# Swapping side chains on a nanobody against a Stappiaceae surface antigen domain-containing protein

The target is a surface antigen domain-containing protein from Stappiaceae, and the binder is a nanobody; residues are numbered sequentially along each chain.

Target sequence: MLFLLTTLLSACTEVTSQVDLGDGLTEGGSSLGSSDRSIAKKNLQHALEKSLSGNAMRWQNPASGASGSVTPLRTWKTAQGTYCRAYLERITFSSGKSLSREGIACRTSSAVWLSA

Starting nanobody: QVQLVESGGGVVQPGRSLRLSCAASGSITRIINMGWYRQAPGKQRELVASILSVGRITNYADSVKGRFTISRDNSKNTMYLQMNSLKPEDTAVYYCYAELPILRGGSISGLGKYWGQGTQVTVSS

In silico complex, binder last:
Amino acid sequence: MLFLLTTLLSACTEVTSQVDLGDGLTEGGSSLGSSDRSIAKKNLQHALEKSLSGNAMRWQNPASGASGSVTPLRTWKTAQGTYCRAYLERITFSSGKSLSREGIACRTSSAVWLSA
Amino acid sequence: QVQLVESGGGVVQPGRSLRLSCAASGSITRIINMGWYRQAPGKQRELVASILSVGRITNYADSVKGRFTISRDNSKNTMYLQMNSLKPEDTAVYYCYAELPILRGGSISGLGKYWGQGTQVTVSS
């Protein structure tokens, strides 16, 4: 599992983003339309809340041709009881360009996962 | 290897203020959670304040709410504890604590937990 993910990250794609959240997570939204972003955001929330580590949750937007997936990798509980997950996100933009990246998100008390 | 180094402790009179600093160094990845714990003589170590990077969510012990403020300076990998209106019961060794990912082969393999060596705060009446 770890070797496959590492290999895919190094070999897949590179997307230069103009937006950096300052925590090392690169947003791929420079090519996504608003409906794509809405679908991807809902998919991310659902994957982090419901998917077991290693199980990808996929989405597709037929109107645009964009698609993606989120695979939770690891789950931790902070000392104060907050759950955090590492995940692999893959996006294929409507342009045909693709990217893969690892992210970390943590679950708030309202069951919303926020990027770290 | 990650190291946490506290500073800013000392002896102060009741009602005065101190500012503790915790500098993180070494192979720093993205810090997920940071906090201050304290241990008074004969007592168990207790949480004083914490800050979760996501949403900048803070948590405080009831005994310090309104008097202590935790903050972070991400540009310096440094966390602060501003301690105002100090009381004799705040006397303790204060420990910095951090949680951040462990990397293995370039991928996230787990959550590392790190402690500083502590800094003494003494509030003498």

Every structure and every binding effect described here is a computed prediction, and nothing has been measured.

## Trial 1: Pro101 to Val, Leu103 to Thr

What happens when two CDR3 residues of the starting design change together, Pro101 to Val and Leu103 to Thr? Computed binding goes down, and the starting design is kept. Pro101 had packed against the target's Ile104, while Leu103 had no steady partner. With both swaps in place, the model no longer settles on a trustworthy arrangement, so the new contacts can't be read. Losing proline's rigidity may matter, but the pair was tested only together.

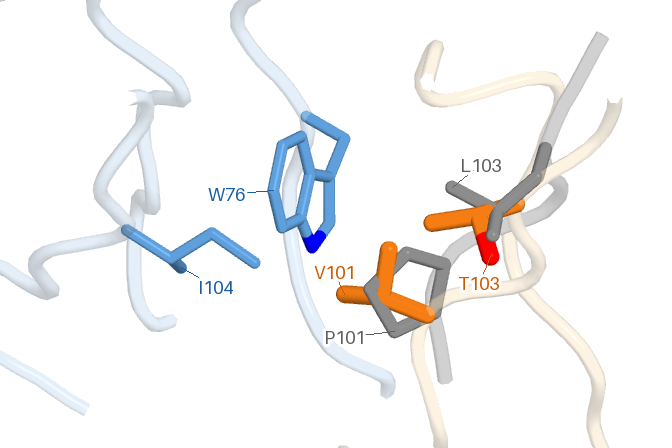
Close-up of Pro101 to Val and Leu103 to Thr, with the old side chains in gray, the new ones in orange and the target's Trp76 and Ile104 in blue. Each close-up shows one of several predicted models, with close polar atoms joined by dashes; the text counts only contacts that most of the models share.

## Trial 2: Arg30 to Asn, Gly105 to Arg, Ile108 to Leu

Can the starting design absorb three swaps at once: Arg30 to Asn in CDR1, and Gly105 to Arg and Ile108 to Leu in CDR3? The trio is expected to hurt binding, and none of it is carried forward. Arg30's side chain had hydrogen-bonded to the backbone of the target's Ala116 and packed against that residue. Ile108 had packed on Ala86 and Ile104, with its own backbone bonded to Arg74. Gly105 made only marginal contact, with Thr6. The variant gives no dependable placement. One plausible factor is that asparagine is shorter than arginine and uncharged, though the trial can't separate the three.

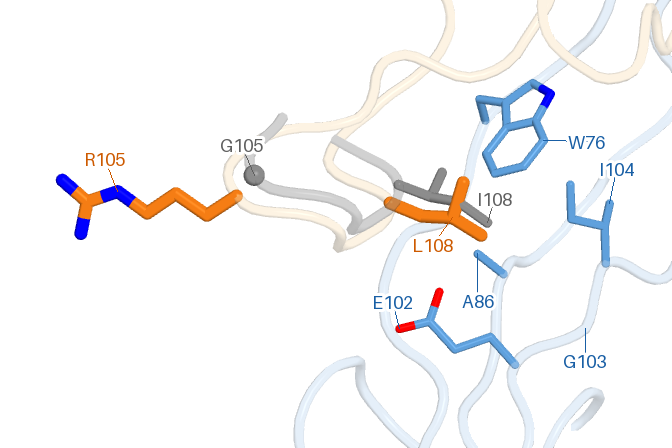
Close-up of Ile108 to Leu and Gly105 to Arg, with the target's Trp76, Ala86, Glu102, Gly103 and Ile104.

## Trial 3: Arg30 to Tyr

What if Arg30 in CDR1 changes alone, to Tyr? This swap is predicted to destabilize the complex, so Arg30 stays. Here the effect belongs to a single position. Arginine held the backbone of the target's Ala116 through a side-chain hydrogen bond and also packed on that residue; with tyrosine, the model finds no reliable interface to inspect. The likely reason is that the aromatic ring doesn't replace what the long, charged side chain was doing.

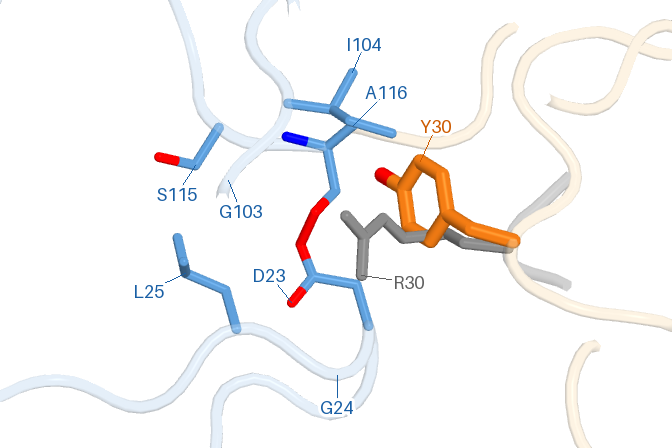
Close-up of Arg30 to Tyr, the variant laid onto the earlier design's pose, with the target's Asp23, Gly24, Leu25, Gly103, Ile104, Ser115 and Ala116.

## Trial 4: Ile102 to Arg

Does a positive charge at CDR3 position 102 change anything, when Ile102 becomes Arg? Computed binding stays about the same, and the swap is not kept. Neither the isoleucine nor the arginine has a steady contact with the target, although the modelled binder shifts its position. A side chain that meets nothing probably has little to offer, whatever its charge.

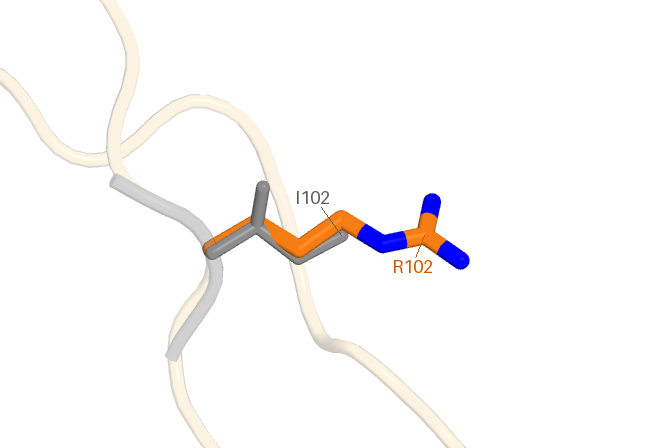
Close-up of Ile102 to Arg, the old binder laid onto the new pose, with no target residue close enough to be drawn.

## Trial 5: Ile57 to Arg

What does Arg do in place of Ile57, in CDR2? Computed binding goes up, and Arg57 joins the best design so far. The contacts don't account for it: the isoleucine only grazed the target's Thr108, and the arginine only grazes Ser109. The modelled binder also shifts, so the gain may come from the new placement rather than from anything the side chain grips.

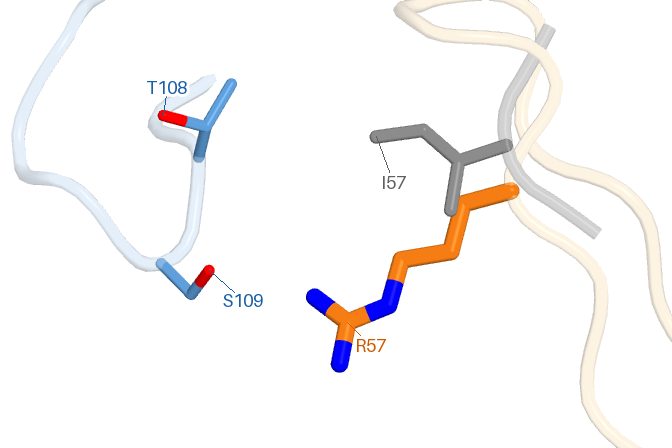
Close-up of Ile57 to Arg, with the target's Thr108 and Ser109.

## Trial 6: Ser50 to Leu, Gly55 to Thr, Asn59 to Glu

Will CDR2 accept three swaps together: Ser50 to Leu, Gly55 to Thr and Asn59 to Glu? The loss in computed binding is large, and all three are dropped. Ser50 had packed on the target's Gln80, Asn59 had touched the same residue lightly, and Gly55 had lain close to Leu114. No believable interface comes out for the variant. Bulkier side chains at positions 50 and 55 may crowd a close fit, but no single swap can be blamed.

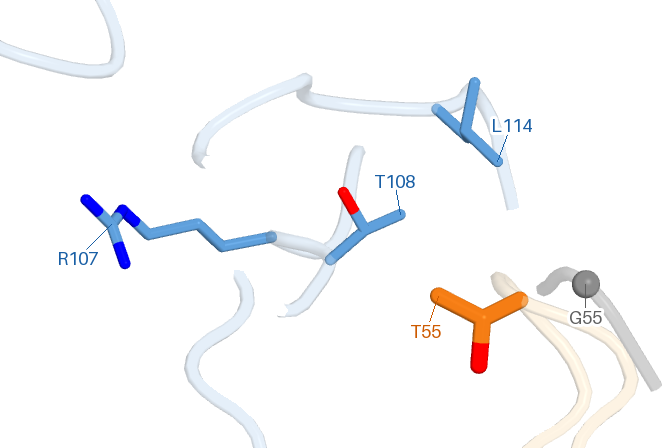
Close-up of Gly55 to Thr, the variant laid onto the earlier design's pose, with the target's Arg107, Thr108 and Leu114.

## Trial 7: Asn33 to Ser, Ile108 to Phe

How does the interface take a smaller CDR1 residue, Asn33 to Ser, alongside a larger CDR3 one, Ile108 to Phe? Together they are predicted to weaken binding, and the best design so far is unchanged. Asn33 had packed on the target's Thr78 and hydrogen-bonded to Gln80. Ile108 had packed on Ala86 and Ile104, its backbone now bonded to Glu102. The modelled complex becomes too uncertain to show what replaces these contacts. Phenylalanine may be too large for the space isoleucine filled, though serine could equally be at fault.

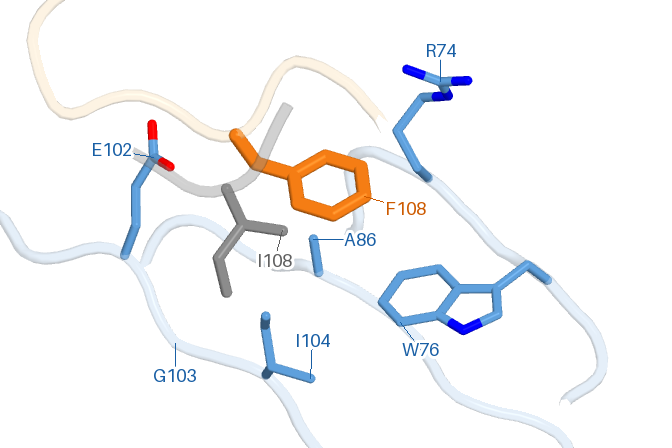
Close-up of Ile108 to Phe, with the target's Arg74, Trp76, Ala86, Glu102, Gly103 and Ile104.

## Trial 8: Leu100 to Ile, Ser107 to His

What follows from two more CDR3 swaps, Leu100 to Ile and Ser107 to His? The pair is predicted to stabilize the complex, and both are carried forward. Position 100 has no steady contact before or after. Ser107 had hydrogen-bonded to the target's Glu102; His107 keeps that bond and packs on the glutamate too, probably because its side chain is larger. Arg30 loses its packing on Ala116 but not its hydrogen bond there. Histidine is the likelier source of the gain, though the swaps weren't tested apart.

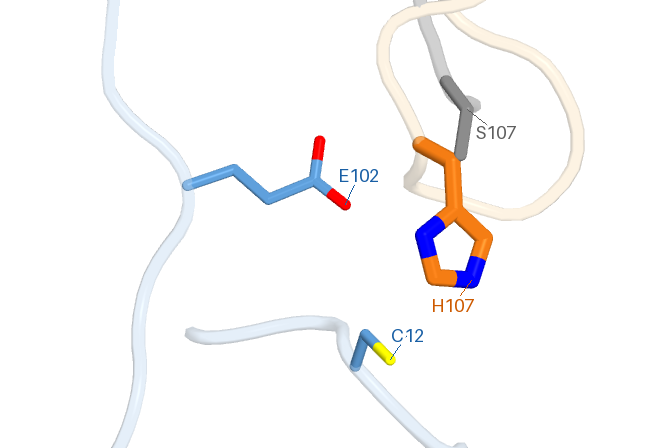
Close-up of Ser107 to His, with the target's Cys12 and Glu102.

## Trial 9: Asn33 to Leu, Ser109 to Glu

Suppose CDR1 gains a greasy residue, Asn33 to Leu, while CDR3 gains an acidic one, Ser109 to Glu. Computed binding rises, and both swaps enter the best design so far. Asn33's hydrogen bond to the target's Gln80 gives way to Leu33 packing on Ala79 and Gln80, an exchange that suits leucine's nonpolar side chain. Position 109 keeps its backbone hydrogen bond to Arg74. Nearby, Ser50 trades its packing on Gln80 for hydrogen bonds to it, from both side chain and backbone, and Leu52 adds packing on Thr78. How the credit divides is unknown.

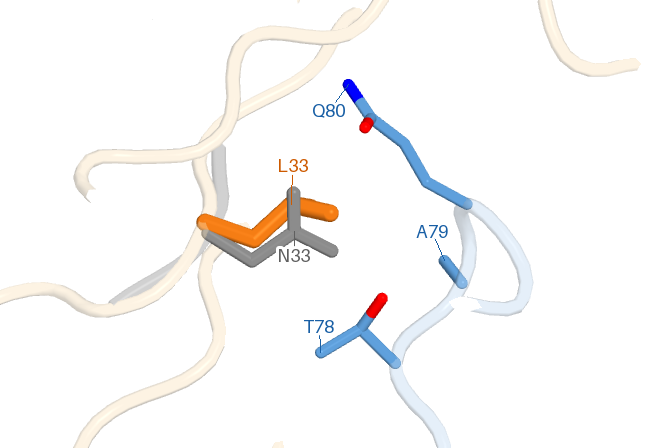
Close-up of Asn33 to Leu, the old binder laid onto the new pose, with the target's Thr78, Ala79 and Gln80.

## Trial 10: Ser50 to Asn, Gly110 to Leu

Could a longer polar residue serve in CDR2, Ser50 to Asn, while CDR3 takes Gly110 to Leu? Computed binding falls sharply, and neither swap is kept. Ser50 had been hydrogen-bonded to the target's Gln80, and Gly110 had only brushed Arg74. The variant yields no clear interface. Added size at either position may disturb the fit, and the trial doesn't say which matters more.

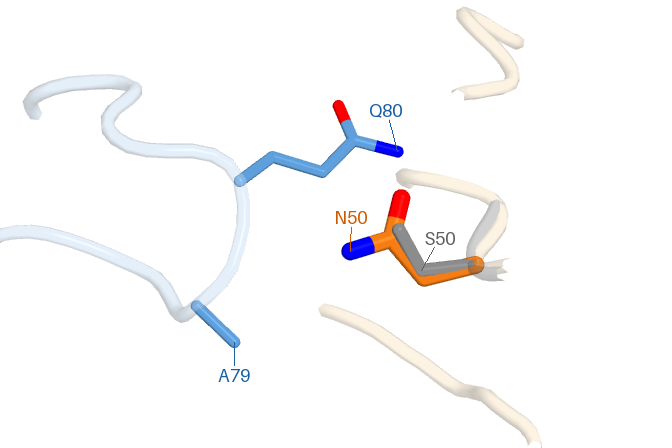
Close-up of Ser50 to Asn, the variant laid onto the earlier design's pose, with the target's Ala79 and Gln80.

## Trial 11: Arg56 to Ser

Is the charge at CDR2 position 56 needed, or can Arg56 become Ser? The prediction barely moves, and Arg56 remains. Neither residue has a steady contact with the target, which fits the lack of effect.

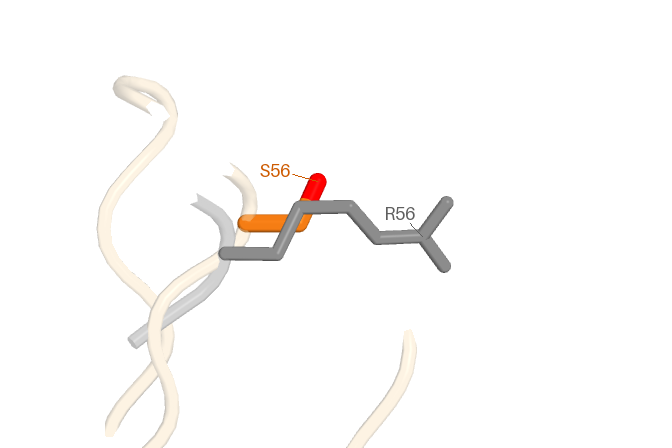
Close-up of Arg56 to Ser, with no target residue close enough to be drawn.

## Trial 12: Ser27 to Asn, Leu52 to Gln, Leu111 to Ile

What do three swaps spread over the CDRs achieve: Ser27 to Asn in CDR1, Leu52 to Gln in CDR2 and Leu111 to Ile in CDR3? They are expected to help, and all three are carried forward. Leu52 had packed on the target's Thr78 and Thr82. Gln52 still does, while also hydrogen-bonding to both and packing on Gln80; a polar side chain probably suits these polar neighbors better. Position 111 packs on Trp76 either way, and position 27 has no steady contact. Gln52 shows the clearest change, but the trio wasn't split.

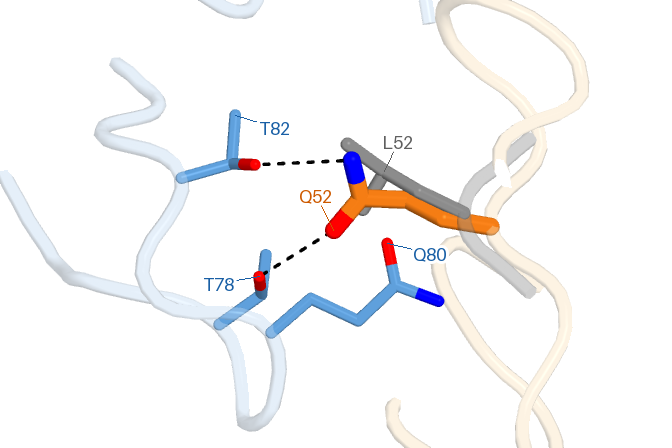
Close-up of Leu52 to Gln, with the target's Thr78, Gln80 and Thr82.

## Trial 13: Leu33 to Ile, Ser50 to Pro, Tyr97 to Met

Can Leu33 become Ile in CDR1 while Ser50 becomes Pro in CDR2 and Tyr97 becomes Met in CDR3? The combination is predicted to destabilize the complex severely, and it is set aside. Leu33 had packed on the target's Ala79 and Gln80, Ser50 had hydrogen-bonded to Gln80, and Tyr97 had lightly touched Ala79. The variant's interface can't be modelled with confidence. Proline lacks both serine's hydroxyl and a backbone N-H, so it may cost the bonds to Gln80; the other two swaps remain possible contributors.

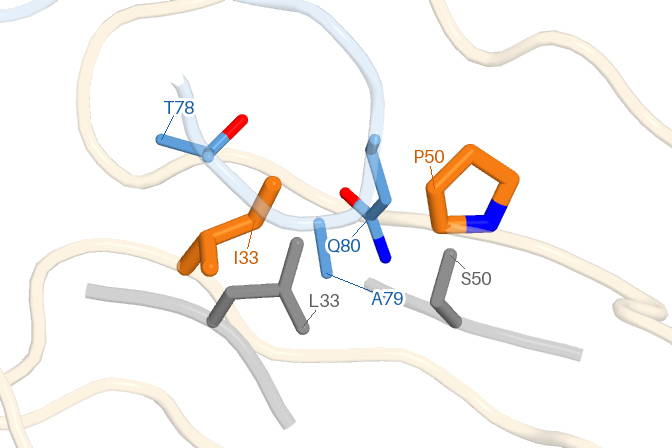
Close-up of Leu33 to Ile and Ser50 to Pro, with the target's Thr78, Ala79 and Gln80.

## Trial 14: Gln52 to Thr, Asn59 to Ser

Would smaller polar residues do the same work in CDR2, with Gln52 to Thr and Asn59 to Ser? Computed binding goes down, and both originals stay. This time the new contacts are visible. Thr52 still packs on the target's Gln80 but loses the hydrogen bonds to, and the packing on, Thr78 and Thr82, probably because it is shorter. Position 59 packs on Gln80 with either residue. Tyr97 gains packing on Ala79, which evidently doesn't make up the difference.

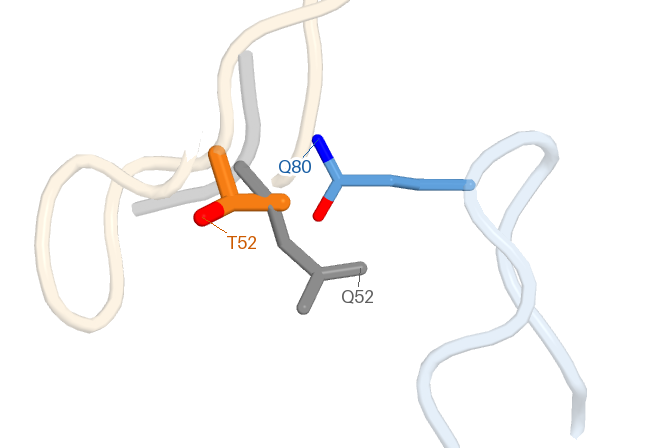
Close-up of Gln52 to Thr, the old binder laid onto the new pose, with the target's Gln80.

## Trial 15: Ser53 to Pro, Thr58 to Leu

Do two CDR2 residues at the edge of the contact matter, when Ser53 becomes Pro and Thr58 becomes Leu? The predicted effect is close to nil, and the swaps are not adopted. Ser53's faint contact with the target's Ala116 disappears, position 58 only skims Gln80 before and after, and Gln52 loses its packing on Thr78. Weak contacts probably leave little to win or lose here.

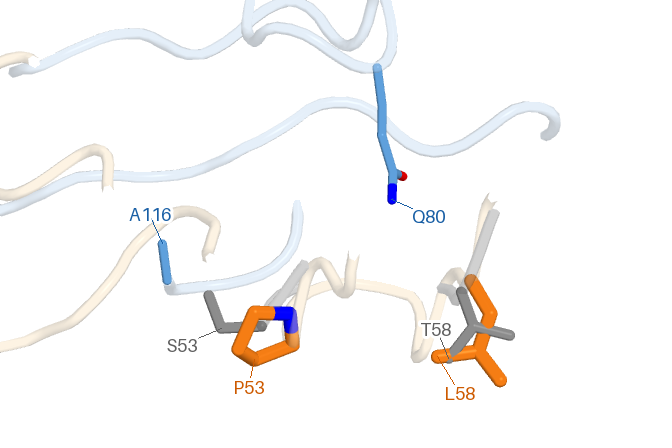
Close-up of Thr58 to Leu and Ser53 to Pro, with the target's Gln80 and Ala116.

## The final design

The overall best is the design from trial 12. It carries Asn27, Leu33, Gln52, Arg57, Ile100, His107, Glu109 and Ile111, and its computed binding is far better than the starting design's.

Final nanobody: QVQLVESGGGVVQPGRSLRLSCAASGNITRIILMGWYRQAPGKQRELVASIQSVGRRTNYADSVKGRFTISRDNSKNTMYLQMNSLKPEDTAVYYCYAEIPILRGGHIEGIGKYWGQGTQVTVSS

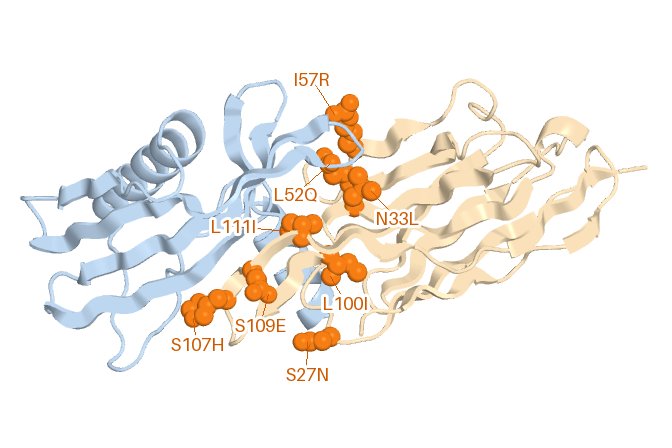
The whole final complex, with the target in pale blue, the binder in pale orange and the side chains that differ from the start as orange spheres.

## What this target wants from a binder

The predictions favor a polar CDR2 facing the target's Thr78, Gln80 and Thr82. Position 52 needs a side chain that is both long and polar: Gln came in with a gain, and the shorter Thr came with a loss. Position 50 seems to want a small Ser; Leu, Asn and Pro all coincided with large losses, though always beside other swaps.

In CDR1, Arg30 is the best-supported choice, since replacing it with Tyr alone lowers computed binding. Position 33 appears to favor Leu against Ala79 and Gln80, while Ile there remains unresolved.

In CDR3, position 107 favors a side chain that can both bond to and cover Glu102, as His does. Ile108 and Pro101 sit against a nonpolar patch around Ile104, and every tested replacement came with a loss, never in isolation. Position 111 needs a nonpolar residue against Trp76, where Leu and Ile both pack.

The predictions advise against adding bulk at Gly55, Gly105 or Gly110, again with the doubt that comes from combined swaps. Positions 56 and 102 make no steady contact and look tolerant. Arg57 is worth keeping, even though its contacts don't explain why.